# Mutating a helical minibinder against a flavobacterial protease

The target is an ATP-dependent zinc protease from Flavobacteriia, possibly a single domain of it.

Target sequence: MAKKQKVTIGRVDEINLPEFGLESLSSKIDTGAALSAIHCHSIKVVEKDGHEELWFKLLDKKHPGYQNKYYKTTDFRERKIRNSFGQEQMRYSITTNVNVFGMTFPCEFTLADRDKMNYPCLIGRNMLKGRFIVDVTKKNLSVKKEN

Starting binder: NRRLRTAFELFLRNARKFRRFLRVFRAFLESGEAAKDPEKFEEQVEVFRGQFRRLRHAYEDFRRALRRQ

Computed backbone of the complex, before any changes:
């Protein structure tokens, strides 16, 4: 019987989002967050022929993978997010493939303007569950060290 | 409670959006454009799948909220 063994991940790492051509996206692991998040500037919904289309620019010019273009999707979700002060706000989310530790899997990311945050990506419990064990003493364990 | 009511309200919002989309989609099928333009038909099928998935996710969120009660 094939074993299912969780991979150890540190308190920060880098992930790839191949569908957006983003590599080495700097990420903070946050076990206190239910959902993962990606920094976006300019997030809007456009009405089209009886349906909505989500338009978003991933990251901003401070990041090497920034392409300064609107990504567009009709497959997105609305999420109510509560901050640590009990305030609720609505955010949009998308699902996209994540590549990290040689694995590729779909993961949901909320989209938010995180301009003032140290990390453009937050890895929450939705990505960690069933896949990772967090070792807070470690960093960048997915980053190739062998060559 | 408030979390359950919120999840149900979001589900209802998405159900209304899906019904609105279905009216547009039906008009598209009835217009004859689907038969004339296979590429546009495929595009509209992908939109349909997205809209249905949005509704299903909202329902699943409501079910999770119900289970927590």
């Amino acid at each position: 019987m094939a074993k299912k063994q969780k991979v150890t991940i540190g308190r920060v790492d880098e992930i790839n989002l191949p569908e957006f051509g983003l590599e080495s996206l700097s990420s903070k692991i946050d076990t206190g967050a239910a959902l993962s998040a990606i920094h976006c500037h300019s997030i809007k919904v456009v009405e089209k022929d009886g349906h909505e289309e989500l338009w978003f620019k991933l990251l901003d010019k401070k990041h090497p993978g920034y392409q300064n273009k609107y990504y567009k999707t009709t497959d997105f979700r609305e999420r109510k997010i509560r901050n640590s002060f009990g305030q609720e706000q609505m955010r949009y989310s998308i699902t996209t493939n994540v590549n990290v530790f040689g694995m590729t899997f779909p993961c949901e990311f909320t989209l938010a303007d995180r301009d003032k945050m140290n990390y453009p990506c937050l890895i929450g419990r939705n990505m960690l569950k069933g896949r990772f064990i967090v070792d807070v003493t470690k960093k960048n364990l997915s980053v190739k060290k062998e060559n | 409670n408030r979390r359950l009511r919120t999840a149900f309200e979001l589900f209802l919002r998405n159900a209304r959006k899906f019904r609105r989309f279905l009216r547009v989609f039906r008009a598209f099928l009835e217009s004859g454009e689907a038969a004339k333009d296979p590429e546009k038909f495929e595009e509209q099928v992908e939109v349909f799948r997205g809209q249905f998935r949005r509704l299903r996710h909202a329902y699943e969120d409501f079910r999770r909220a119900l289970r927590r009660q």

All structures and changes in binding described here were predicted by computation, and none was measured.

1. The first variant changed Val47 to Ala in helix 2 of the binder, where the valine rested against the target's His51. The mutation was expected to enhance affinity, and this variant replaced the starting design as the reference. Alanine kept the histidine contact, and the binder's Lys40 gained a salt bridge to the target's Asp49. The smaller side chain may have let the helix settle closer.

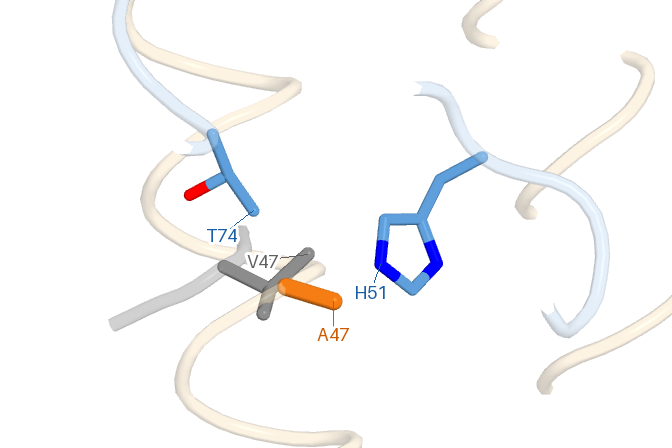
Val47 to Ala beside the target's His51 and Thr74, with the old side chain gray, the new one orange and target residues blue. These views use one predicted model apiece and draw its polar contacts as dashes; the text counts only contacts that most of the models share.

2. The next variant combined Val24 to Leu in helix 1 with Glu46 to Leu and Arg54 to Lys in helix 2. Val24 lay against the target's Asp49 and Gly50, and Glu46 grazed its Thr74. Arg54 paired with the target's Glu52, touched Asp75 and Phe76, and hydrogen-bonded to the Phe76 backbone. The variant was predicted to bind far worse and was set aside. It could not be placed reliably on the target. Lysine may lack the hydrogen-bonding reach of arginine, although either leucine could also have been responsible.

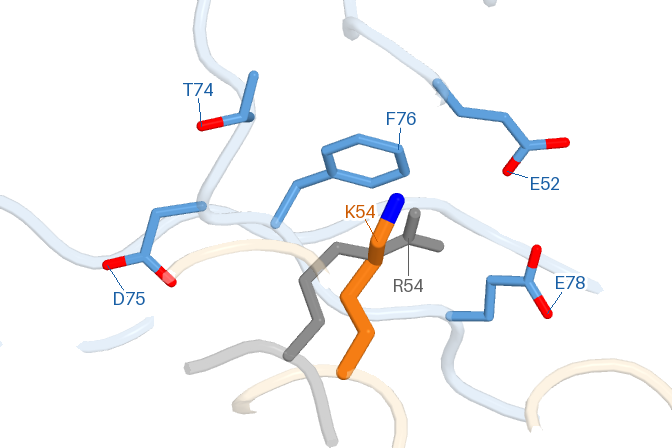
Arg54 to Lys, with the target's Glu52, Thr74, Asp75, Phe76 and Glu78.

3. Leu10 to Val in helix 1 was tested with Gln44 to Met and Gly50 to Arg in helix 2. The original residues made only glancing contacts with the target: Leu10 with Glu78 and Met90, Gln44 with Asp49 and His51, and Gly50 with Thr74 and Asp75. A large reduction in affinity was expected, so the reference stood. No dependable binding geometry emerged. Arginine might have paired with the target's Asp75 but may have been too large for a glycine site, a possibility these combined mutations could not settle.

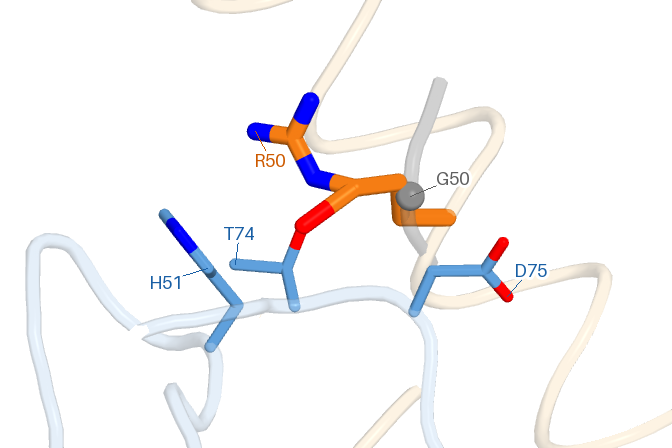
The binder's Gly50 to Arg, with the target's His51, Thr74 and Asp75.

4. Phe21 to Ile in helix 1 replaced a ring that leaned on the target's Gly50 and His51, while Arg53 to Met in helix 2 replaced a salt-bridge partner of its Asp75. This variant was predicted to bind worse and was not kept. Ile21 reached only the target's Gly50, and Met53 touched Asp75 without complementing its charge. The binder gained contacts through Leu10, Asn14 and Glu46 but lost others through Val24, Lys40 and Gln51. A looser hold on the target's Asp49 to His51 segment plausibly contributed.

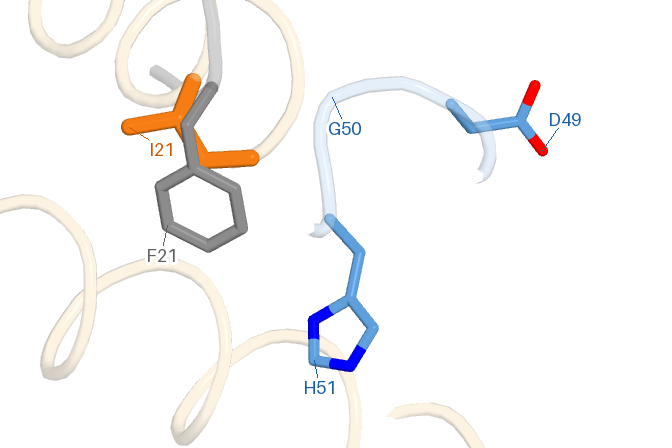
Phe21 to Ile, with the target's Asp49, Gly50 and His51.

5. The binder's Gly50, lying just within reach of the target's Thr74 and Asp75, was next mutated to Phe on its own. The change was expected to reduce affinity sharply and was discarded. The modelled complex was too uncertain to assign contacts, but the loss belonged to this one mutation. Helix 2 probably passed too close to the target's loop to admit an aromatic ring.

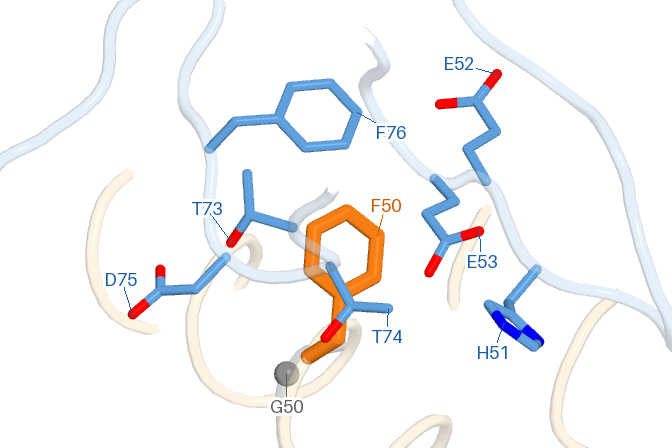
The binder's Gly50 to Phe, laid onto the reference pose, with the target's His51, Glu52, Thr74, Asp75 and Phe76.

6. Gly50 to Tyr, Gln51 to Lys and Arg53 to Met were introduced together in helix 2. The glycine skirted the target's Thr74 and Asp75, the glutamine lay against its His51, and the arginine paired with its Asp75. The combination was predicted to bind much worse, leaving the reference unchanged. Again the binder had no well-defined placement. Tyrosine presumably crowded the loop as phenylalanine had, which left the effects of the other mutations unreadable.

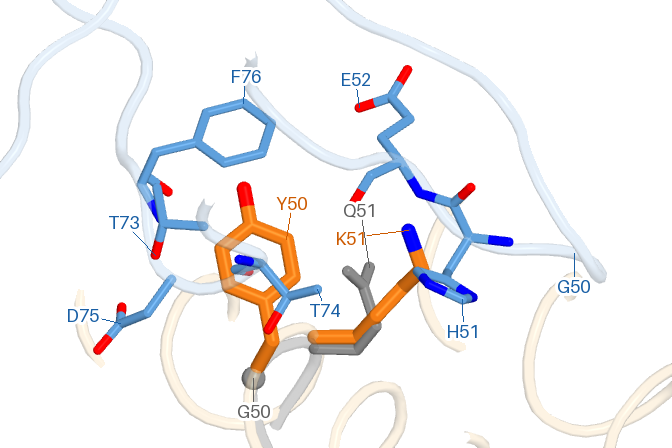
The binder's Gly50 to Tyr and Gln51 to Lys, laid onto the reference pose, with the target's His51, Glu52, Thr74 and Asp75.

7. Arg20 to Lys in helix 1 was paired with Gln44 to Lys in helix 2. Arg20 brushed the target's Glu47 and Gly50, and Gln44 its Asp49 and His51. The pair was expected to reduce affinity and was dropped. Yet Lys20 formed a salt bridge with the target's Glu47, Lys44 formed one with its Asp49, and the binder's Asn14 hydrogen-bonded to Glu78. The binder's Lys40 lost its own bridge to Asp49, so Lys44 may simply have displaced it. The contacts did not fully explain the decline.

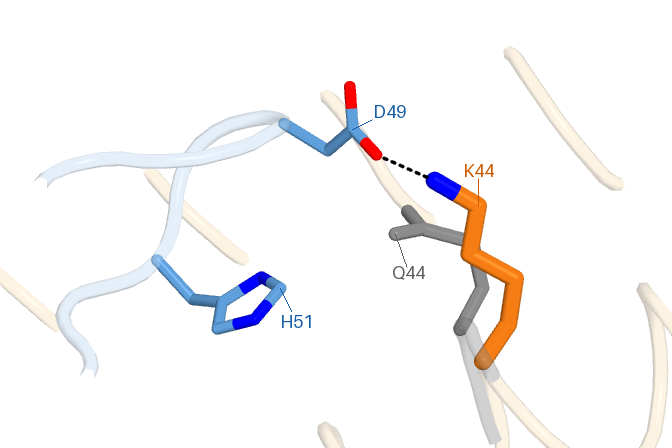
Gln44 to Lys, with the target's Asp49 and His51.

8. Arg2 to Glu reversed a charge in helix 1 that sat near the target's likewise positive Arg82, and Ala47 to Val restored the original residue against its His51. The variant was predicted to bind worse, and the reference was retained. Its position on the target was uncertain, so no new salt bridge could be established. Returning to valine probably gave up the earlier gain, and any relief of repulsion did not compensate.

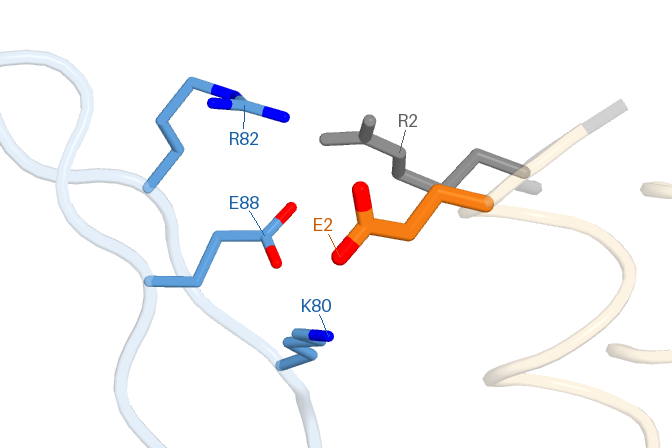
Arg2 to Glu, with the target's Lys80, Arg82 and Glu88.

9. Leu10 to Val and Arg20 to Met altered helix 1 residues in light contact with the target, the first at Glu78 and Met90, the second at Glu47 and Gly50. Together they were expected to reduce affinity greatly, and neither was carried forward. No credible complex was obtained. Valine is shorter than leucine and less suited to a helix, while methionine removed a positive charge near the target's Glu47, so either could have mattered.

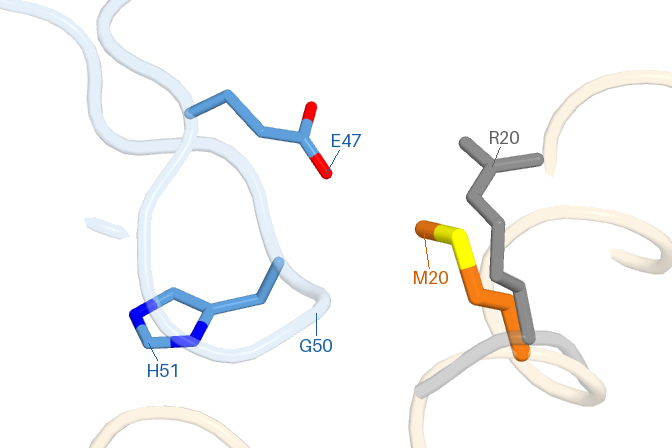
Arg20 to Met, laid onto the reference pose, with the target's Glu47, Gly50 and His51.

10. Val24 to Asn changed the helix 1 residue resting on the target's Asp49 and Gly50, and Glu46 to Asp shortened a helix 2 residue that skimmed its Thr74. This variant was predicted to bind far worse and was rejected. Its docking was unresolved. Asparagine put a polar group into a previously nonpolar contact, and both replacements favor helices less than the original residues, which may have added to the cost.

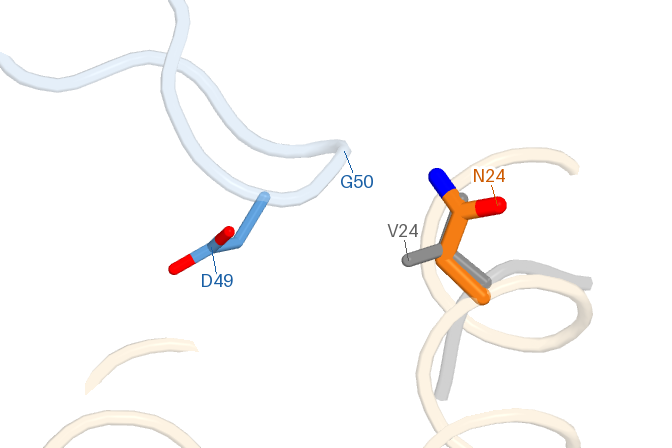
Val24 to Asn, with the target's Asp49 and Gly50.

11. Arg54 to Phe and Asp61 to Tyr placed aromatic rings on helix 2. Arg54 had engaged the target's Glu52, Asp75 and Phe76, and Asp61 had formed salt bridges with its Arg77 and Arg79. A steep fall in affinity was expected, and the reference stayed. The variant found no reliable orientation. Neither ring could supply the charge it replaced, suggesting that bulk was a poor substitute for ion pairing here.

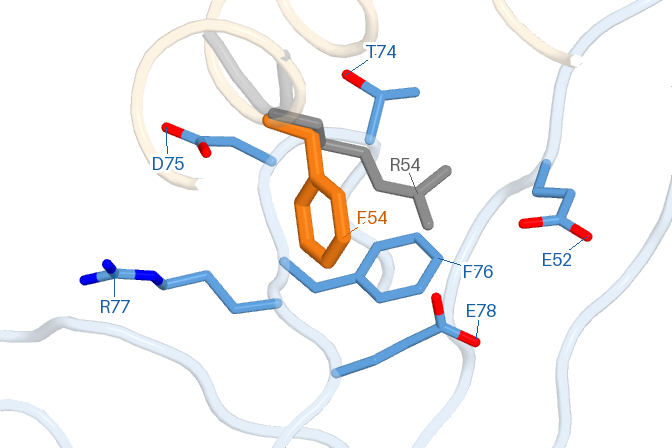
Arg54 to Phe, laid onto the reference pose, with the target's Glu52, Thr74, Asp75, Phe76, Arg77 and Glu78.

12. Gly50 to Asn and Arg53 to Leu were combined in helix 2, where the glycine scarcely met the target's Thr74 and Asp75 and the arginine paired with that aspartate. The variant was predicted to bind better and became the reference. Asn50 hydrogen-bonded to Thr74 and nestled against both loop residues, whereas Leu53 made no lasting contact. The binder's Leu10 and Asn14 engaged the target's Met90 and Glu78, although Thr6 and Lys40 lost contacts. A compact polar side chain apparently fitted where larger ones had not, but its contribution was not isolated.

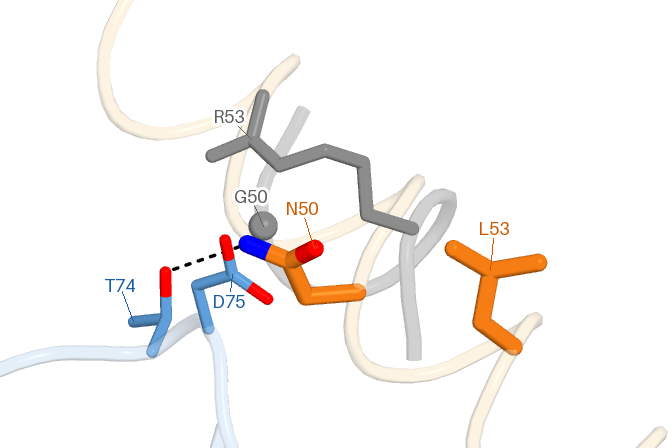
The binder's Gly50 to Asn and Arg53 to Leu, with the target's Thr74 and Asp75.

13. Phe48 to Leu and Leu53 to Lys changed helix 2 residues that had no persistent contact with the target. These mutations were expected to enhance affinity, and both entered the reference. Lys53 restored a salt bridge to the target's Asp75, while Leu48 remained outside the interface. The binder's Lys40 and Gln44 engaged the target's Asp49, and Asp61 paired with its Arg77, although Arg54 and His57 lost hydrogen bonds. The restored charge was a likely contributor, but Leu48 could have adjusted the packing between the helices.

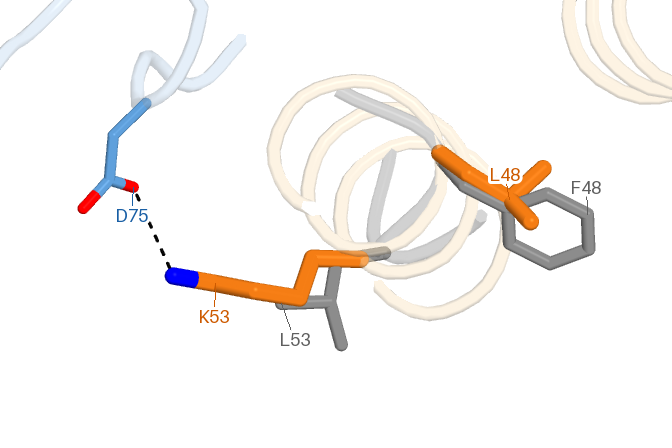
Leu53 to Lys and Phe48 to Leu, with the target's Asp75.

14. Lys17 to Tyr in helix 1 accompanied Gln44 to Asn and Gln51 to Asn in helix 2. Lys17 bridged the target's Glu52 and Glu78, Gln44 hydrogen-bonded to the backbone of its Asp49, and Gln51 lightly touched its His51 and Glu52. The variant was predicted to bind much worse and went no further. Its interface could not be modelled with confidence. Removing a positive charge between glutamates was a plausible cause, though the shorter Asn44 may also have fallen short of its partner.

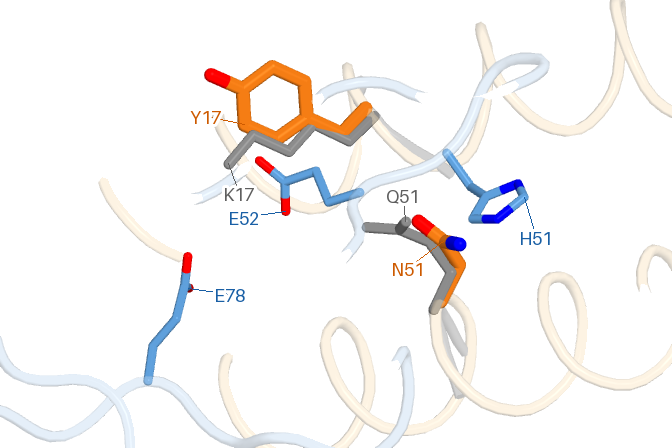
Lys17 to Tyr and Gln51 to Asn, laid onto the reference pose, with the target's His51, Glu52 and Glu78.

15. Thr6 to Ser and Arg20 to Lys in helix 1 were joined by His57 to Tyr in helix 2. Thr6 grazed the target's Lys80, Arg20 by now paired with its Glu47, and His57 lay against its Arg77. The set was expected to enhance affinity and was adopted as the reference. Ser6 hydrogen-bonded to the target's Lys80 and Glu88, while Lys20 and Tyr57 preserved the existing contacts. The new hydrogen bonds may have helped, as may a broader ring against the arginine. Lys20 had also appeared in variant 7, so it did not ensure a gain by itself.

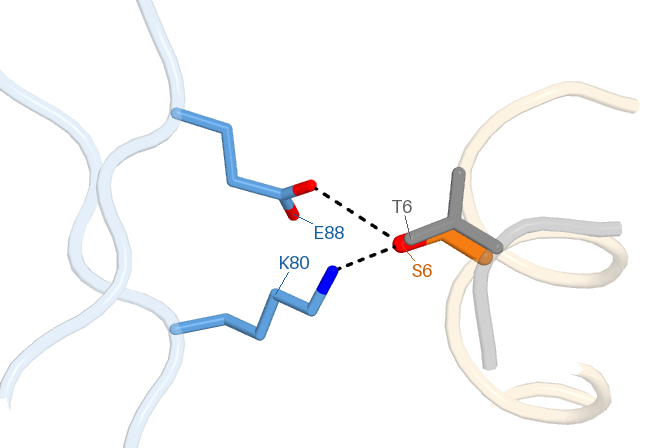
Thr6 to Ser, with the target's Lys80 and Glu88.

16. Val24 to Ala trimmed the helix 1 residue touching the target's Gly50, and Asp61 to Glu lengthened the helix 2 partner of its Arg77. This variant was predicted to bind worse, so the reference held. Glu61 reached both Arg77 and Arg79 of the target, but Ala24 only brushed its Asp49 and Gly50. Lost packing, or the cost of ordering a longer side chain, may have outweighed the added salt bridge.

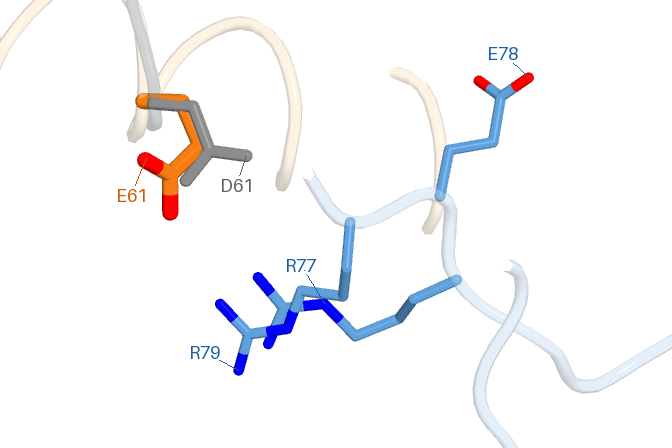
Asp61 to Glu, with the target's Arg77, Glu78 and Arg79.

Variant 15 was the best design overall and was predicted, with a confidently modelled interface, to bind far better than the starting design. It carried Thr6 to Ser, Arg20 to Lys, Val47 to Ala, Phe48 to Leu, Gly50 to Asn, Arg53 to Lys and His57 to Tyr.

Final binder: NRRLRSAFELFLRNARKFRKFLRVFRAFLESGEAAKDPEKFEEQVEALRNQFKRLRYAYEDFRRALRRQ

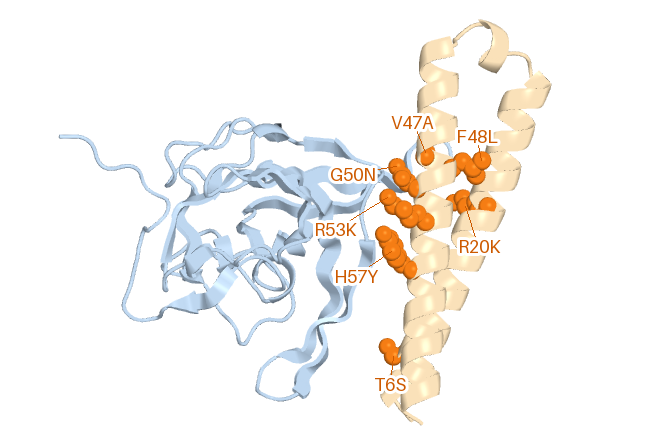
The final complex, with the target pale blue, the binder pale orange and side chains that differ from the start as orange spheres.

The predictions favored a binder that complemented this target's charges. The binder's Lys17 met the strand residues Glu52 and Glu78, Lys20 met Glu47, and Lys40 and Lys53 met the loop residues Asp49 and Asp75. At the target's positive Arg77, the binder supplied the acidic Asp61 and the ring of Tyr57. Hydrogen bonds came from the binder's Ser6, Asn14 and Gln44, and from Arg54, which bonded to the target's Thr74 backbone and lay against its Phe76.

The models also favored closely fitted side chains: Phe21 and Val24 on the target's Gly50, Leu10 on its Met90, a small Ala47 against its His51, and a compact, polar Asn50 at its Thr74 and Asp75. They argued against bulk at binder position 50 and, more tentatively, against replacing Leu10, Lys17, Val24 or Arg54, which were changed only alongside other mutations. Added salt bridges did not guarantee better predicted binding, especially when existing contacts were lost.